The target was a bacterial protein, the quorum-sensing-regulated virulence factor.

Target sequence: MPGHINYSILPEHIRDGAQRYIEDGVPPGGFLRAAFEDKLVSSFALADETNIQRMFDIAMFLYNEAPLTCRGSKEEVDRWIEIGGLNGRNIEEKPNDPI

Starting minibinder sequence: NKEKFIEKYVDKLFEKLLKLVKKIYGDDDEGDKRYEYIKKNYAKDIKYFFYKALDALWPEVEEKYDPDNDDDIDDLLEDLDNGKSFEIIKKKKQ

The two are predicted to dock like this:
Amino acid sequence: MPGHINYSILPEHIRDGAQRYIEDGVPPGGFLRAAFEDKLVSSFALADETNIQRMFDIAMFLYNEAPLTCRGSKEEVDRWIEIGGLNGRNIEEKPNDPI
Amino acid sequence: NKEKFIEKYVDKLFEKLLKLVKKIYGDDDEGDKRYEYIKKNYAKDIKYFFYKALDALWPEVEEKYDPDNDDDIDDLLEDLDNGKSFEIIKKKKQ
Repeated sequence: MPGHINYSILPEHIRDGAQRYIEDGVPPGGFLRAAFEDKLVSSFALADETNIQRMFDIAMFLYNEAPLTCRGSKEEVDRWIEIGGLNGRNIEEKPNDPI
Repeated sequence: NKEKFIEKYVDKLFEKLLKLVKKIYGDDDEGDKRYEYIKKNYAKDIKYFFYKALDALWPEVEEKYDPDNDDDIDDLLEDLDNGKSFEIIKKKKQ
């Protein structure tokens, strides 16, 4: 699961936002947040015309590529942001005695 | 008739979506333009997605909600926004 996520399934204009959220925990914009929170109705309300037409592709990304723990509810998204995404999970421990 | 009931739910959910669009984009000229644009150009795409979601959830929807009860429509909208609707649509494609 960690190591390779295929963002090319997404419409190009939302790939960077999705990548920054998943990998670094950067808070996503309104549409992507609704999509990661699995809010179908809110997602359509916030979607631009490309995202409306490609919502099945976006669902495929969420189910097949996005880490399971970064999506599905507001609580999961908030937690993912708090820990700093995939890269935040790997925070290196500071040395206690750096001699 | 399952299909006619689903279509009724879809129509009511779409009207709730349009109200949400105005809430998000403002009760002004910009919100009105967004509302009309979606209504005219994307009603079919959005309703089809809602239809597929409700078809996949039909046993639960038939048992739990009444399409003529507006509070039940609001509950269904919240459940679709608080659930696994995208995951269900993906399974249905398979």

All structures and outcomes described here were computed predictions, not measurements.

The first step, Tyr42Ile, replaced a binder tyrosine that hydrogen-bonded to target Glu49 and lay against Glu49, Ile52 and Gln53. Weaker binding was computed, so the starting design remained the parent sequence, the best so far. The variant could not be placed reliably; isoleucine presumably lacked the ring's reach and its hydroxyl.

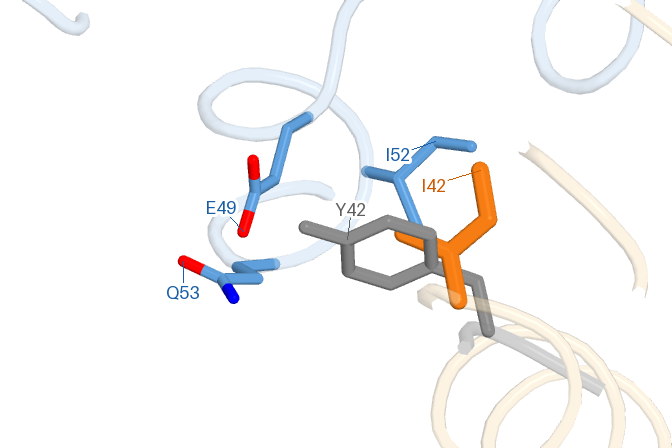
Tyr42Ile, with the old side chain in gray, the new one in orange and target Glu49, Ile52 and Gln53 in blue. Here and below, any dashes link polar atoms that lie close in one sampled model; the text goes by what most predictions agree on, which may be fewer bonds.

Val21Trp/Arg34Leu/Phe49Glu changed a valine touching target Ala45, an arginine bonded to the target's Ala47 backbone, and a ring set among its Leu40, Phe44, Met55 and Phe56. In predicted binding, the variant underperformed the parent sequence. No dependable complex emerged. A carboxylate among nonpolar residues was a plausible cause, though the mutations were not separated.

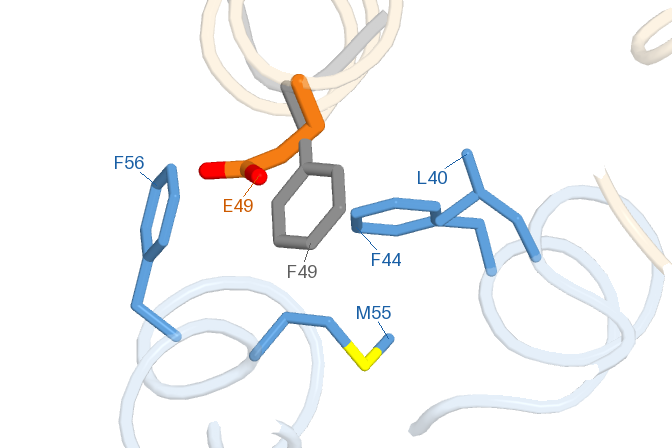
Phe49Glu, laid onto the earlier design's pose, with target Leu40, Phe44, Met55 and Phe56.

Gly83Ser altered a binder loop residue that grazed target Asp38 and Gly72. Applied to the parent sequence, it was predicted to be binding-neutral and was not kept. Serine only brushed Asp38, apparently too peripheral to matter.

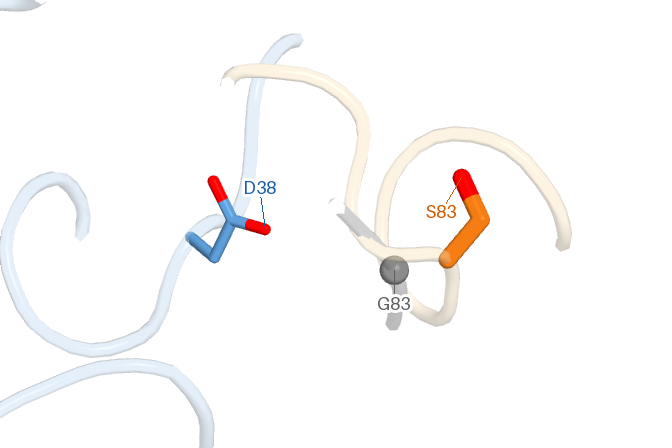
Gly83Ser beside target Asp38.

Phe49Gly removed the ring with which the binder's second helix met target Leu40, Phe44, Met55 and Phe56. For modelled binding, the mutation was harmful. The bound arrangement became uncertain, probably because the hydrophobic patch was left uncovered, although glycine may also have loosened the helix.

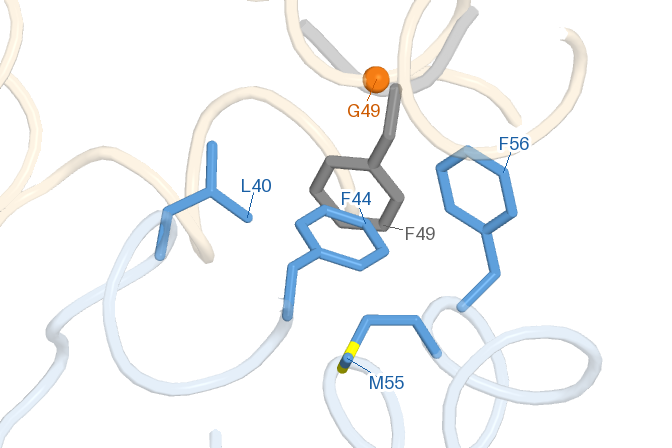
Phe49Gly with target Leu40, Phe44, Met55 and Phe56.

Val21Leu/Phe49Ile/Phe86His replaced that ring, the valine on target Ala45, and a fifth-helix phenylalanine touching target Asp38, Leu40, Met55, Ala59 and Leu62. Far weaker binding was computed. No trustworthy placement was found, and the loss of both phenylalanines may have undermined adjoining nonpolar patches at once.

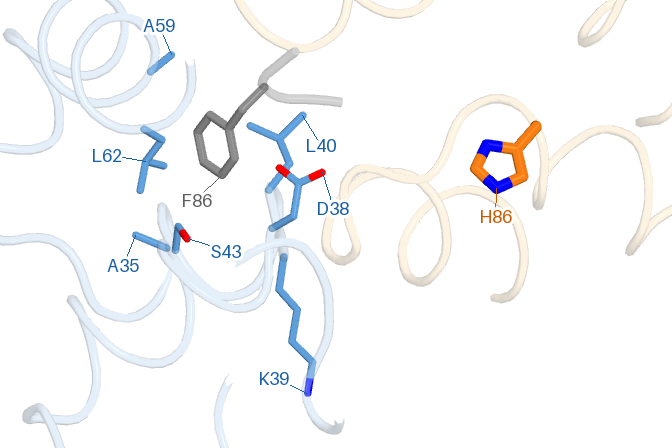
Phe86His, laid onto the earlier design's pose, with target residues including Asp38, Leu40, Ala59 and Leu62.

Lys90Met exchanged a fifth-helix lysine resting on target Met60 and Tyr63. The variant outperformed the parent sequence in predicted binding and took its place. Methionine kept both contacts and added target Phe56 and Ala59, while binder Tyr48 and Ile89 left Phe56. A flexible, uncharged chain likely suited this nonpolar surface better.

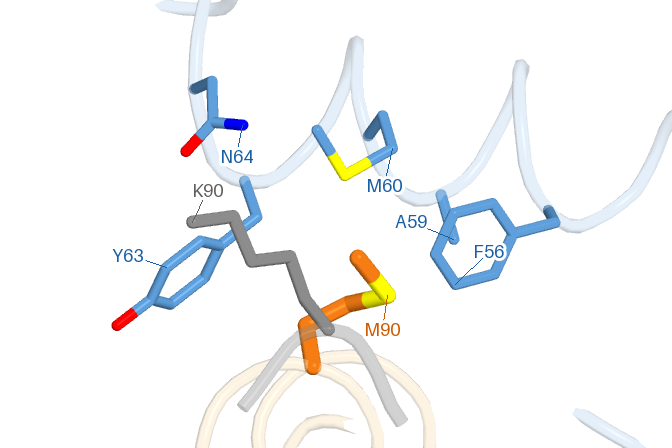
Lys90Met with target Phe56, Ala59, Met60, Tyr63 and Asn64.

Lys84Ile changed a loop lysine in glancing contact with target Asp38 and Gly72. Applied to the parent sequence, it was predicted to disfavor binding. Ile84 gained a backbone hydrogen bond to Asp38, so the contacts did not explain the decline.

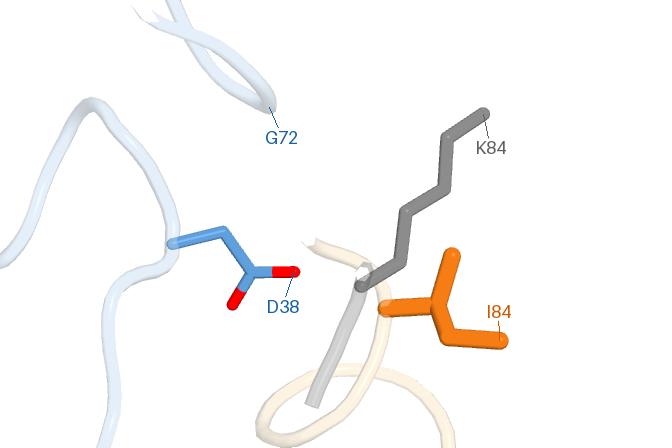
Lys84Ile near target Asp38 and Gly72.

Arg34Gln shortened a second-helix residue that hydrogen-bonded to the backbone of target Ala47 and, by this step, formed a salt bridge with target Glu49. For predicted binding, the change was harmful. Glutamine held no steady contact, presumably lacking both the length and the positive charge.

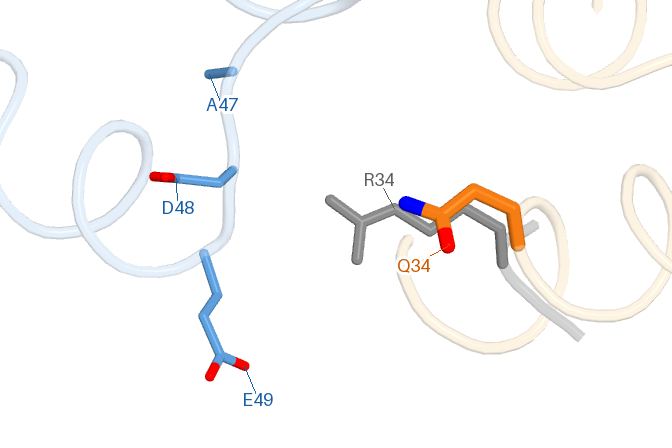
Arg34Gln with target Ala47, Asp48 and Glu49.

Ile46Trp enlarged a second-helix side chain seated against target Phe44 and Ile52. The computed result was weaker binding. Tryptophan retained only Phe44, suggesting that its broad ring fitted poorly between the two.

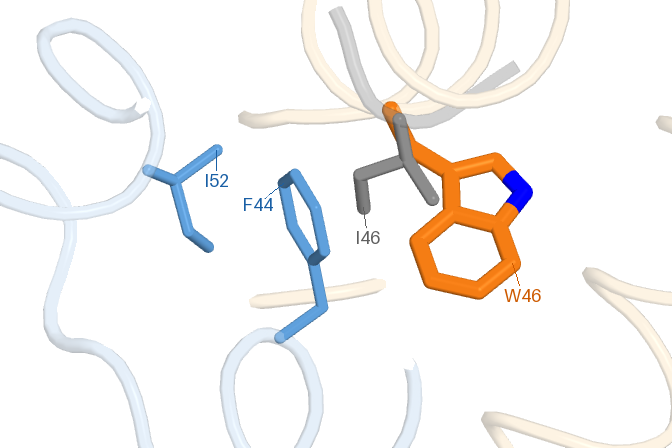
Ile46Trp with target Phe44 and Ile52.

Ile38Leu/Ile46Leu/Phe50Ile also altered the second helix, where Ile38 skimmed target Ile52, Ile46 met target Phe44 and Ile52, and Phe50 covered target Leu40 and Val41. The variant's modelled binding fell far below that of the parent sequence. Leu38 remained marginal, Leu46 lost Ile52, Ile50 had no stable contact, and binder Leu17 and Leu20 both left target Ala45. Hydrophobicity without the matching shape seemed insufficient, though no single mutation could be blamed.

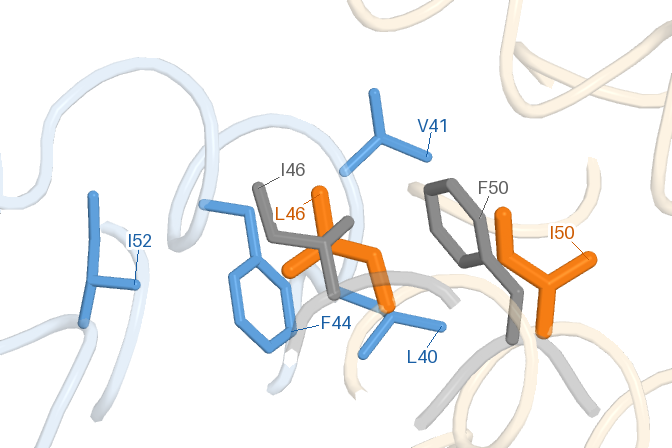
Ile46Leu/Phe50Ile with target Leu40, Val41, Phe44 and Ile52.

Leu77Lys placed a charge in the fourth helix, where leucine leaned on target Val41. Applied to the parent sequence, it was predicted to favor binding and was carried forward. Lysine still touched Val41, and binder Tyr42 gained a hydrogen bond to target Glu49. Its methylenes may have preserved the packing while its amine faced solvent.

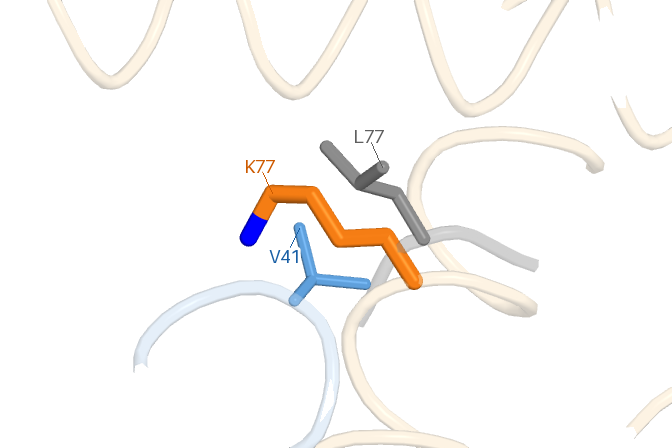
Leu77Lys beside target Val41.

Phe49Ile, now alone, replaced the ring among target Leu40, Phe44, Met55 and Phe56. For computed binding, this was detrimental. Isoleucine reached Phe44 and Phe56 but neither Leu40 nor Met55. Together with the glycine variant, this suggested that spanning the patch required a large nonpolar side chain.

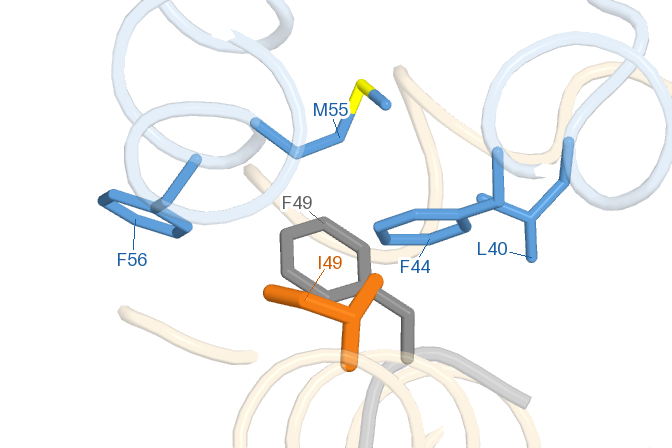
Phe49Ile with target Leu40, Phe44, Met55 and Phe56.

Leu17Arg changed a first-helix leucine lying on target Val41, Phe44 and Ala45. Much weaker binding was computed. Arginine hydrogen-bonded to the Phe44 backbone but gave up Val41, and binder Val21, Phe86 and Met90 each lost some packing. The new bond probably could not repay the cost of bringing a charge onto a nonpolar surface.

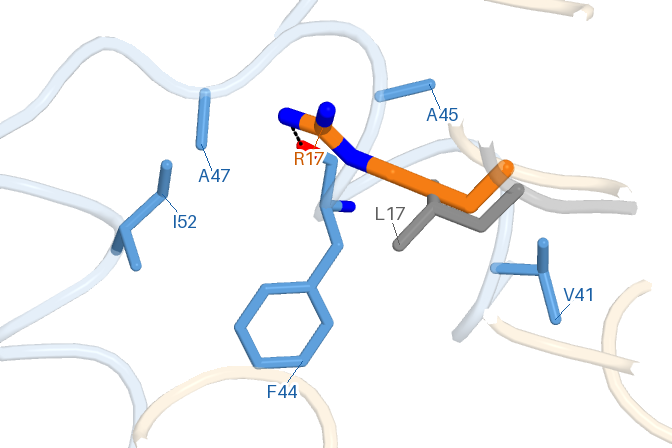
Leu17Arg with target Val41, Phe44, Ala45, Ala47 and Ile52.

Leu17Val shortened the same leucine over target Val41, Phe44 and Ala45. This variant surpassed the parent sequence in predicted binding and succeeded it. Valine also gave up Val41, but binder Phe50 regained target Phe44, Tyr48 returned to target Phe56, and Arg34 paired again with target Glu49, although Tyr42 lost its hydrogen bond there. A smaller nonpolar residue may have let the second helix settle more closely.

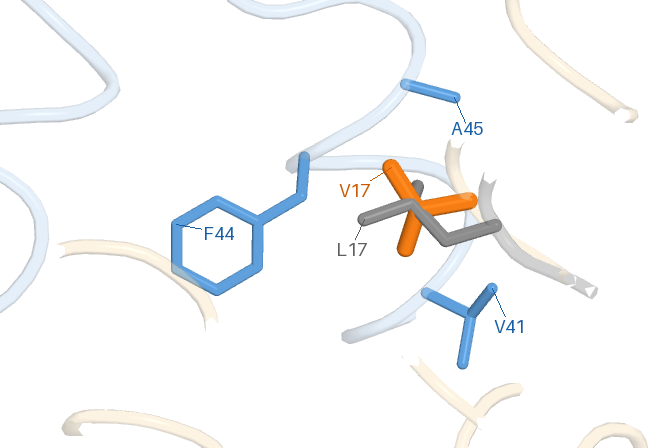
Leu17Val with target Val41, Phe44 and Ala45.

Asp45Ile replaced a second-helix aspartate at the fringe of target Ile52 and Gln53. In the parent sequence, it disfavored modelled binding. Isoleucine packed against Ile52, but binder Val17 left target Ala45, Lys52 left target Phe56, and Leu80 lost its backbone hydrogen bond with target Leu40. These losses may have outweighed the contacts gained.

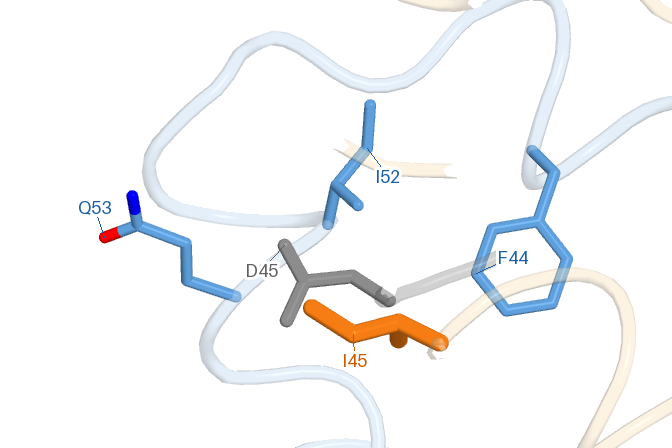
Asp45Ile with target Phe44, Ile52 and Gln53.

Glu87Gln neutralized a fifth-helix glutamate that rested on target Tyr63 and formed a salt bridge with target Arg71. For predicted binding, it was essentially inconsequential, and it was not retained. Glutamine kept Tyr63 without the bridge, implying that this ion pair contributed little.

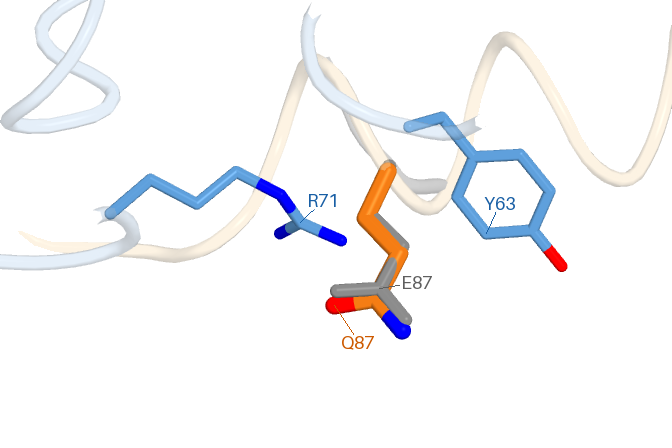
Glu87Gln with target Tyr63 and Arg71.

Ile46Met/Met90Phe/Gln94Trp changed the isoleucine on target Phe44 and Ile52, the methionine on target Ala59, Met60 and Tyr63, and a terminal glutamine just reaching Tyr63. Computed binding was far weaker. Met46 kept its partners, Phe90 added target Phe56, and Trp94 found no lasting contact. Binder Lys84 and Ser85 lost hydrogen bonds to target Asp38, and Phe86 left target Leu62. Added bulk may have displaced this segment, but the responsible mutation was not isolated.

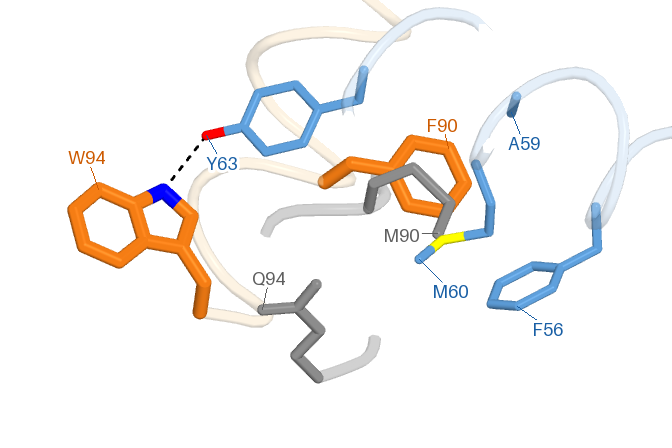
Met90Phe/Gln94Trp with target Phe56, Ala59, Met60 and Tyr63.

Phe5Lys/Glu87Tyr/Lys93Asn replaced a first-helix phenylalanine with no regular target contact, the glutamate engaging target Tyr63 and Arg71, and a fifth-helix lysine on target Phe56. The variant outperformed the parent sequence in predicted binding and was adopted. Tyr87 lay against Tyr63 without the salt bridge, while neither Lys5 nor Asn93 engaged the target steadily. Aromatic packing may have helped, but the gain belonged to the combination.

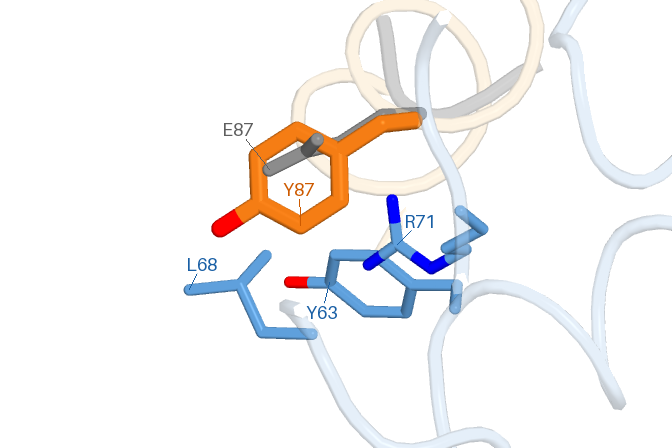
Glu87Tyr with target Tyr63, Leu68 and Arg71.

The best design overall carried Phe5Lys/Leu17Val/Leu77Lys/Glu87Tyr/Lys90Met/Lys93Asn. Its interface was modelled with confidence, and its predicted binding was far better than that of the start.

Final sequence: NKEKKIEKYVDKLFEKVLKLVKKIYGDDDEGDKRYEYIKKNYAKDIKYFFYKALDALWPEVEEKYDPDNDDDIDDLKEDLDNGKSFYIIMKKNQ

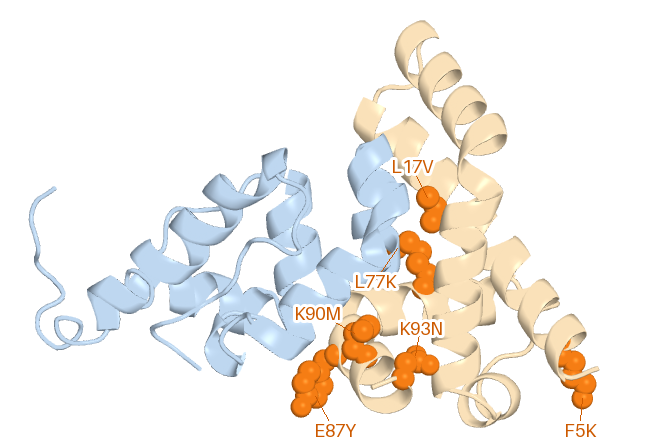
The whole final complex, with the target in pale blue, the binder in pale orange and the side chains that differ from the start as orange spheres.

The predictions favored a binder that covered the target's nonpolar helical face with closely fitted side chains. Binder Phe49 spanned target Leu40, Phe44, Met55 and Phe56, flanked by a compact isoleucine at position 46. Binder Phe50 and Phe86 extended this core, though they were replaced only in combinations. A small nonpolar valine was preferred at binder position 17, flexible methionine at 90 and lysine over leucine at 77, while position 87 needed no charge and accepted tyrosine.

At the polar edge, the models favored the long, positive Arg34 and the aromatic Tyr42 of the binder around target Glu49. Binder Leu80, Asp81 and residues 84 to 86 supplied hydrogen bonds along target Asp38 to Ser42, although the first two were never varied. The predictions argued against charge in the core, shrinking position 49, a bulky ring at 46 and isoleucine at peripheral positions 45 and 84, where a new local contact did not improve the design.